How can a binder grip a surface where greasy side chains, exposed backbone and charged groups lie side by side? This site on a DUF4852 domain-containing protein from Rhizobium mixes all three across its strands and loops, and any polar group that a binder buries needs a partner to replace the water it loses.

Target sequence: MTVFDTKKIYIGLAAACILAGSTLASAAADFSYNALLPVYLKLDRTLMPDDIVDGYMETYRPEVWSRFRDDEFELQEKREETLQILKDAIAAANPDEVFTIQTRFEFGDYNFESEKFDFQPLEEGLYFNVDQCCTSLPRQLKVFFANPKIIDGIPMEKAKAKAFLNARKSSYGTVDRVVLAKVNIRMKEVRSRGEMVAEIQEMQLYDREGRSLIMKLEGAQETAVSQ

Starting nanobody sequence: QVQLQESGGGLVQPGGSLRLSCAASGFTISEYQMNWVRQAPEKGLEWVSAIIGDGTMIYYKDSVKGRFTVSRDNAKNTLYLQMNSLKPEDAAQYYCAKGAHRSKRAYHYRGQGTQVTVSS

Modelled complex:
Amino acid sequence: MTVFDTKKIYIGLAAACILAGSTLASAAADFSYNALLPVYLKLDRTLMPDDIVDGYMETYRPEVWSRFRDDEFELQEKREETLQILKDAIAAANPDEVFTIQTRFEFGDYNFESEKFDFQPLEEGLYFNVDQCCTSLPRQLKVFFANPKIIDGIPMEKAKAKAFLNARKSSYGTVDRVVLAKVNIRMKEVRSRGEMVAEIQEMQLYDREGRSLIMKLEGAQETAVSQ
Amino acid sequence: QVQLQESGGGLVQPGGSLRLSCAASGFTISEYQMNWVRQAPEKGLEWVSAIIGDGTMIYYKDSVKGRFTVSRDNAKNTLYLQMNSLKPEDAAQYYCAKGAHRSKRAYHYRGQGTQVTVSS
Repeated sequence: MTVFDTKKIYIGLAAACILAGSTLASAAADFSYNALLPVYLKLDRTLMPDDIVDGYMETYRPEVWSRFRDDEFELQEKREETLQILKDAIAAANPDEVFTIQTRFEFGDYNFESEKFDFQPLEEGLYFNVDQCCTSLPRQLKVFFANPKIIDGIPMEKAKAKAFLNARKSSYGTVDRVVLAKVNIRMKEVRSRGEMVAEIQEMQLYDREGRSLIMKLEGAQETAVSQ
Repeated sequence: QVQLQESGGGLVQPGGSLRLSCAASGFTISEYQMNWVRQAPEKGLEWVSAIIGDGTMIYYKDSVKGRFTVSRDNAKNTLYLQMNSLKPEDAAQYYCAKGAHRSKRAYHYRGQGTQVTVSS
């Protein structure tokens, strides 16, 4: 295997892993800078591939960059090669891909009139921040939400809510209000450099450790899990 | 058991900067949602900023975006709020709080607060 084939294989494998993100979306690393970048670049209508090719090379082909950056004739050849790699990755990116954010939230007090726990974890102005160290590409991708209010409370009948809290009491009487959330999102647009807007598809709530599904939230109504 | 102690407030001129700190004990801040909340005289509680989950999810009130930066140091179990370009309307008692975003319960798990005064 030649050095060129090795570098092309590594770059191709990385792009293929990103582009196969629906399979990797069920894995631990499906919401990451490397997974988001192809979709970001596809959606950012203000970026031209030519304008970012050196940054992409510096980030994803660093040995090529360091070897050839001082030789404008060799660098131009590597730019053309890298530009094609970049265009192929952008073309293969799926803007309809569903990403899963896994994080922990806390629910609030039970409202006896509405029969819901207070829970608005994805509010206007809230974003996920994904950083990439040492890149001249956007170092920071911020993911905001187009529909943050679709998740509004955890509906639960009063007797069930009491049992739910009782099961979460420690021997010291404190209540554990932490849930693990898997938030399924689809990227909709880039609204400015480094800022993406996603649409929430659904949220699944688990116990703190992620072992037992509590409920699926898809808006104002509890889903079929309560059935 | 849960204890939160805010510091770093003070008097600053408009356009000035302050860095608030919140030392936490009795729990590990990296496992919980942490918030900055403020209260000006004769006003209700105002949720200023939050850091949620593993620290990758962040909230800012619209009026402080670009001026304030929330962060935490997990090794020191400490939450921070860097406040730049301060305005008179930012003057308030600032609290750090553990718990759900905008929940009254978050207010119950807060420190005594630190006063920020902005005057010319």

All structures and binding changes here come from computed predictions for each variant, and none is measured. Residues are numbered sequentially along each chain, without an antibody numbering scheme. Each trial edits the parent sequence, meaning the best design so far.

## Trial 1: Positions 56 and 58

If built, would a variant with T to I at position 56 and I to L at position 58 bind better than the parent sequence?

Most likely, yes, by prediction, and both edits are kept. These CDR2 positions retain their backbone hydrogen bonds to target N129 and Y127, respectively. I56 adds packing against target F128, while L58 rests on N129 as well as Y127. Fuller coverage of this strand may help, though neither edit is tested alone here.

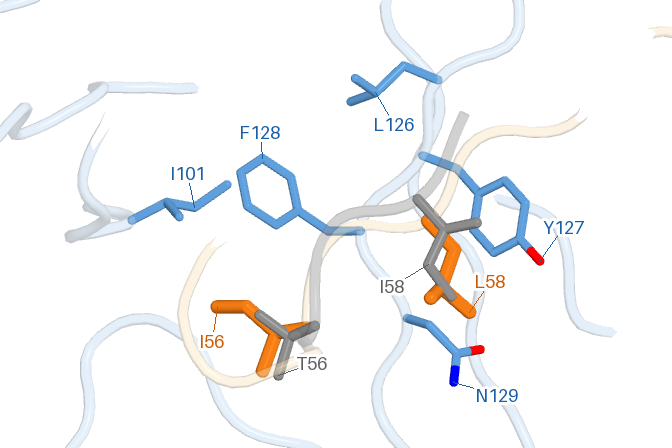
T to I at position 56 and I to L at position 58, with old side chains gray, new ones orange, and target residues including Y127, F128 and N129 blue. The close-ups each come from a single predicted structure, whose polar contacts are dashed; the discussion ignores those that don't recur across predictions.

## Trial 2: Position 59

How does Y to N at position 59 change affinity for the target?

It is predicted to raise it greatly, and the edit is kept. The CDR2 tyrosine lies against target E123, G125 and L126, hydrogen bonding to E123 and the backbone of E124. Asparagine gives up the E123 contacts but preserves the rest, so a compact polar side chain seems to fit this loop better than a bulky ring.

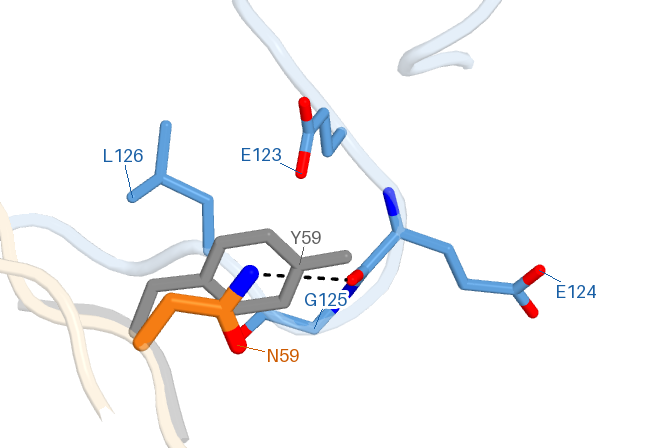
Y to N at position 59, beside target E123, E124, G125 and L126.

## Trial 3: Positions 57 and 100

Following M to L at position 57 and A to P at position 100, how does binding compare with the parent sequence?

Modelled binding is better, and both edits carry forward. Like methionine, L57 sits among target F105, L126 and F128, though it loses touch with T103 here. In CDR3, P100 packs against target E106, which alanine only grazes. Binder N59 and H101 also gain hydrogen bonds to target E123. Both new residues are less flexible and may lower the cost of ordering the loops, but their effects cannot be separated.

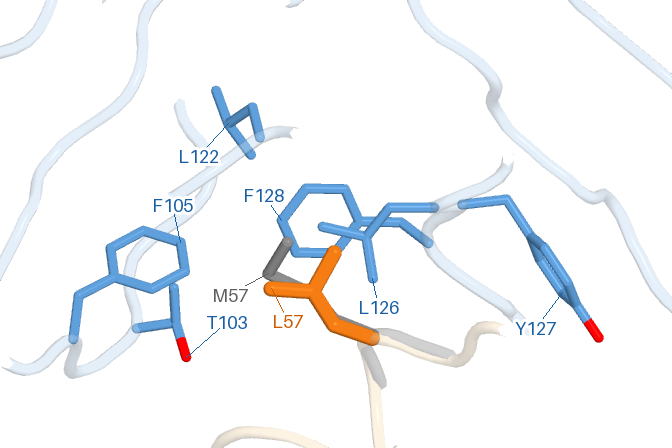
M to L at position 57, among target T103, F105, L126 and F128.

## Trial 4: Positions 103 and 104

Does a variant with S to D at position 103 and K to R at position 104 retain less affinity than the parent sequence?

No, it is predicted to hold more, and both edits stay. Neither old CDR3 residue has a lasting target contact. Binder R104 now lies against target D109 and forms a salt bridge with it, while D103 just brushes target F107 and G108. The charge pair is a plausible contributor, although the gain belongs to the edits together.

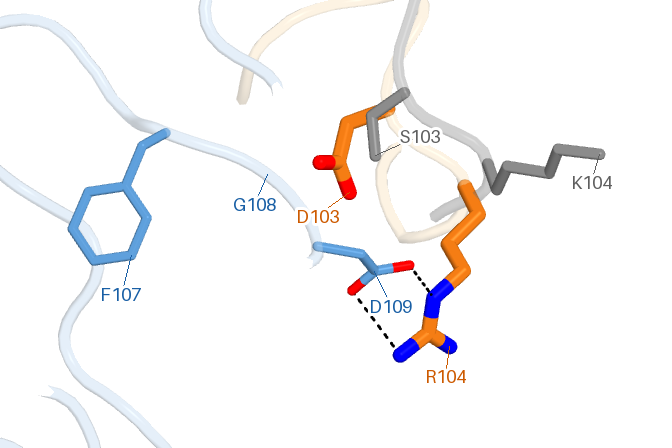
S to D at position 103 and K to R at position 104, near target F107, G108 and D109.

## Trial 5: Position 52

Would a nanobody made with I to W at position 52 beat the parent sequence at binding?

Probably not; they are predicted to be about even, so I52 stays. Either CDR2 side chain contacts target F105 and L126. Binder N59 gains a hydrogen bond to target E123, while L57 loses a contact with target F145 seen in the current parent sequence. The larger ring appears tolerated without adding anything overall.

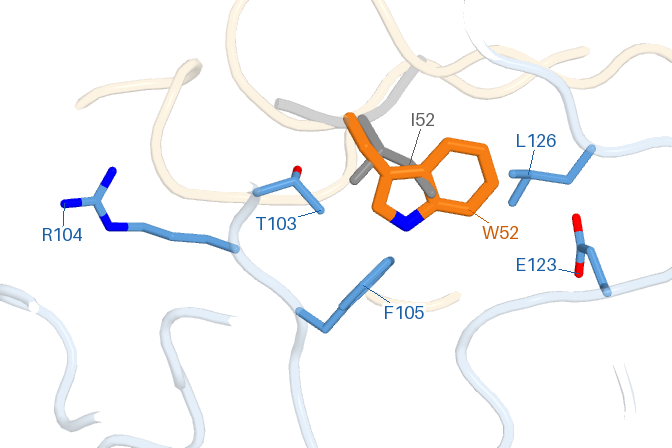
I to W at position 52, beside target F105 and L126.

## Trial 6: Position 99

What does G to I at position 99 do to affinity?

It lowers predicted affinity sharply, and glycine stays. Both residues merely graze target E106, but surrounding contacts change. Binder Y32 loses its hydrogen bond to target R208, and binder L57 and R104 lose packing against target T103 and D109, respectively. New CDR3 salt bridges apparently fail to compensate. The loop may need glycine's small size or backbone freedom.

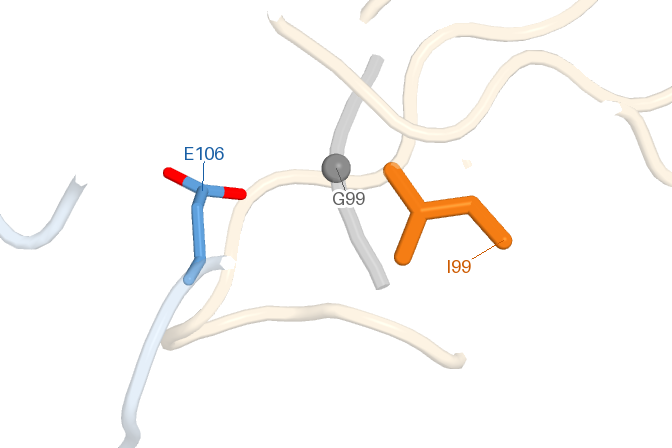
G to I at position 99, near target E106.

## Trial 7: Positions 56 and 104

After I to G at position 56 and R to K at position 104, how does the binder compare with the parent sequence?

It is expected to bind comparably, and neither edit is adopted. G56 loses the packing against target F128 and the backbone bond to N129. Binder K104 keeps the salt bridge to target D109 without arginine's packing. New hydrogen bonds, from binder Q33 to target E106 and from binder D54 to target T103 and R104, may offset these losses.

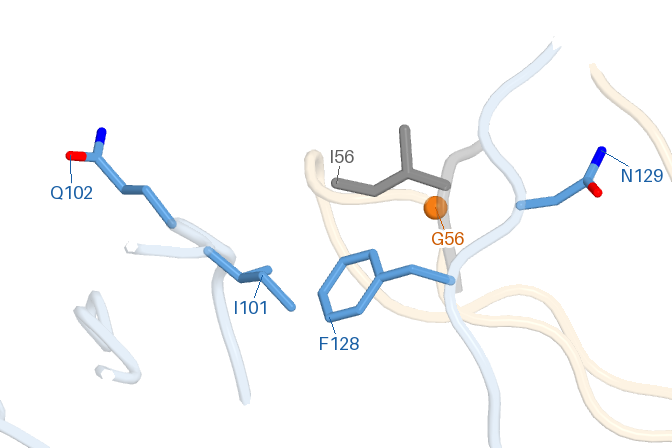
I to G at position 56, near target F128 and N129.

## Trial 8: Position 99

Does G to K at position 99 leave less affinity than the parent sequence has?

Yes, far less by prediction, so the edit is dropped. Where glycine only skims target E106, lysine forms a salt bridge with target E123. However, the nanobody shifts, losing the bond from its Y32 to target R208 and the packing of its P100 and R104 against target E106 and D109. One new charge pair seems unable to pay for that disturbance.

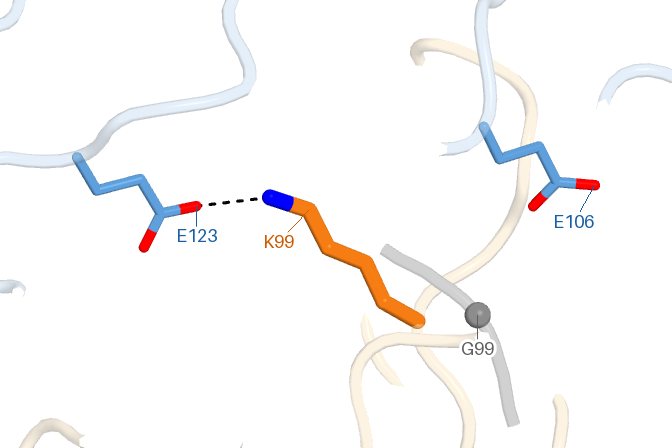
G to K at position 99, with target E106 and E123.

## Trial 9: Positions 32 and 104

Assuming a variant with Y to L at position 32 and R to H at position 104 were built, would it outbind the parent sequence?

Probably not; it is predicted to fall short and is set aside. In CDR1, L32 still touches target E106 but lacks tyrosine's contact with V178 and hydrogen bond to R208. Binder H104 offers target D109 a hydrogen bond in place of a salt bridge and packing. Either shorter side chain could account for the decline.

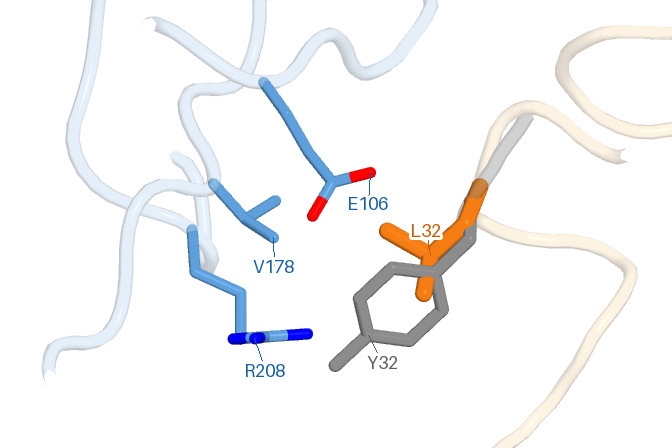
Y to L at position 32, beside target E106, V178 and R208.

## Trial 10: Positions 57 and 103

How do L to W at position 57 and D to I at position 103 affect affinity?

Computed affinity falls steeply, and neither is kept. W57 reaches target I101 and L122 but loses leucine's contact with target F105. I103 settles against target G108 and D118, where aspartate makes only glancing contacts, and binder R104 loses its hold on target D109. Crowding at position 57, a rearranged CDR3, or both could be responsible.

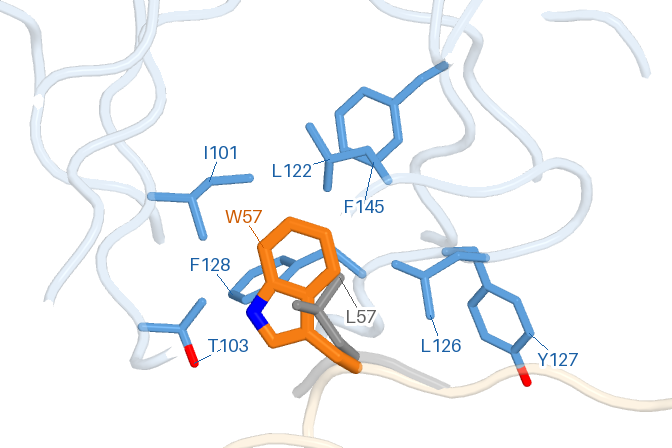
L to W at position 57, among target I101, L122, L126, F128 and F145.

## Trial 11: Positions 52 and 105

With I to F at position 52 and R to Q at position 105, how does binding compare with the parent sequence?

It is predicted to be far worse, and both edits are discarded. F52 keeps isoleucine's partners, target F105 and L126. Binder R105 forms a salt bridge with target D109 and lies against target R177 despite their like charges, whereas glutamine finds no stable partner. That loss is the visible suspect, but a cost from F52 cannot be excluded.

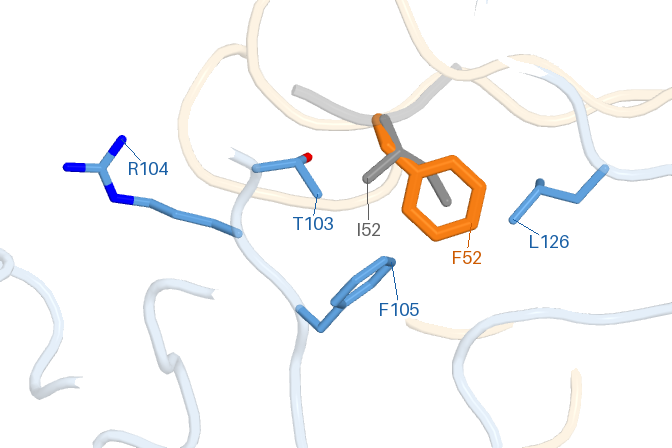
I to F at position 52, beside target F105 and L126.

## Trial 12: Position 56

Does the variant with I to T at position 56 retain less affinity than the parent sequence?

No, its modelled affinity is about the same, and I56 remains. Threonine keeps the backbone bond to target N129 while giving up packing against F128. That side-chain contact therefore seems to matter little in this setting.

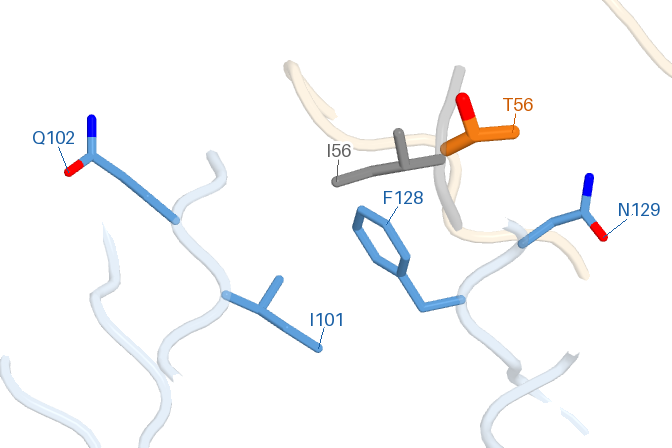
I to T at position 56, near target F128 and N129.

## Trial 13: Positions 31 and 105

Would E to W at position 31 with R to Q at position 105 give a stronger binder than the parent sequence?

Probably not; predicted binding is weaker, and the parent sequence stands. In CDR1, W31 trades a salt bridge with target R208 for packing against target R104 and R208. Binder Q105 again loses arginine's contacts with target D109 and R177. Each edit removes a charge pair, and the added aromatic surface apparently does not make up the difference.

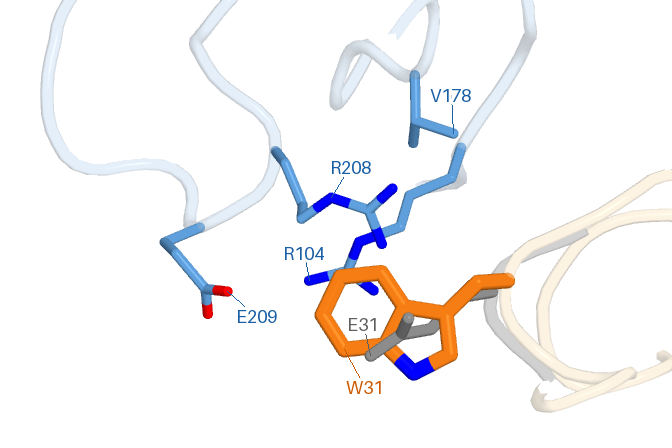
E to W at position 31, near target R104 and R208.

## Trial 14: Positions 57 and 104

What happens to affinity with L to I at position 57 and R to T at position 104?

It is predicted to drop greatly, so neither edit carries forward. I57 loses target F145 while retaining leucine's other partners, and binder T104 no longer holds target D109. Binder I52 also parts from target L126, and N59 from target E124 and G125. Branching closer to the backbone may unsettle CDR2, but the missing salt bridge could matter as much.

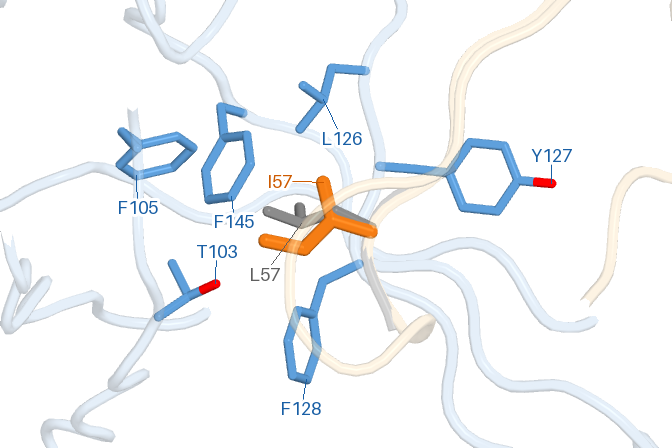
L to I at position 57, among target F105, L126, F128 and F145.

## Trial 15: Positions 56 and 105

Following I to T at position 56 and R to F at position 105, how does the binder fare against the parent sequence?

It is expected to bind worse and is not retained. T56 keeps the backbone bond to target N129 and, this time, the contact with F128. The binder's new phenylalanine loses arginine's contacts with target D109 and R177. Since the threonine edit alone is about neutral, replacing arginine is the likelier cause.

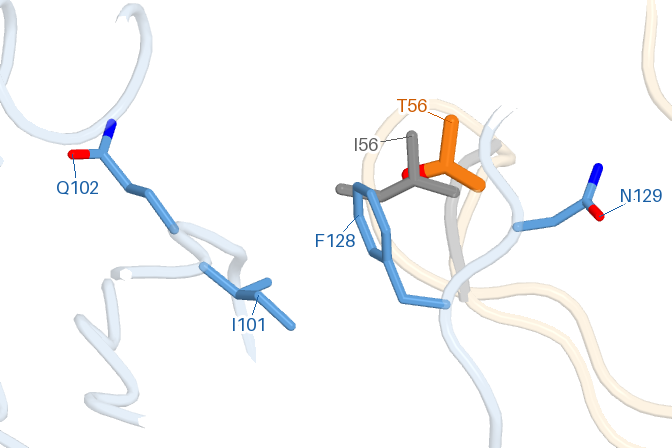
I to T at position 56, with target I101, Q102, F128 and N129.

## Trial 16: Position 99

Does the variant with G to L at position 99 hold less affinity than the parent sequence?

Yes, much less in the prediction, and glycine stays. Leucine lacks even glycine's light touch on target E106. The nanobody moves, separating its L57 from target T103 and F145 and its P100 from target E106. As with isoleucine and lysine, a large side chain here seems to disrupt contacts elsewhere.

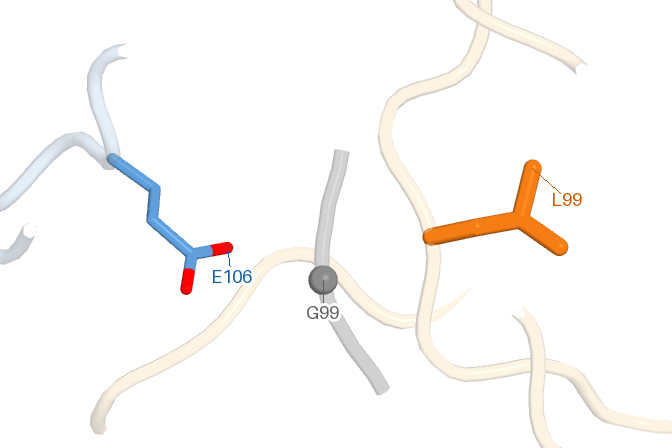
G to L at position 99, near target E106.

## What the target wants

The best design overall comes from trial 4 and has far better predicted binding than the start. It carries I56, L57, L58, N59, P100, D103 and R104.

Final nanobody sequence: QVQLQESGGGLVQPGGSLRLSCAASGFTISEYQMNWVRQAPEKGLEWVSAIIGDGILLNYKDSVKGRFTVSRDNAKNTLYLQMNSLKPEDAAQYYCAKGPHRDRRAYHYRGQGTQVTVSS

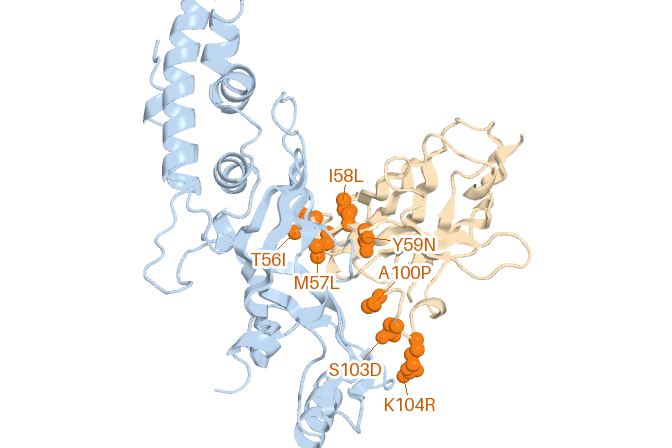
The final complex, with the target pale blue, the binder pale orange, and side chains that differ from the start as orange spheres.

The predictions favor a CDR2 whose backbone pairs with target Y127 and N129, with binder L58 and framework Y60 covering Y127. They favor leucine at position 57 against the target's hydrophobic F105, L126, F128 and F145, and a compact asparagine at 59 bonded to the backbone of target E124. Binder positions 52 and 56 look more forgiving, accepting tryptophan and threonine, respectively.

Around that core, the favored design matches charges. Binder R104 and R105 pair with target D109, although lysine may serve at 104. Binder E31 and Y32 engage target R208, while Y32 and P100 rest against target E106.

The predictions argue most clearly against replacing binder G99 with a large side chain, whether greasy or charged. On the less direct evidence of paired edits, they also disfavor removing the positive charge at binder position 104 or 105, placing tryptophan or isoleucine at 57, and giving up CDR1's polar contacts with target R208.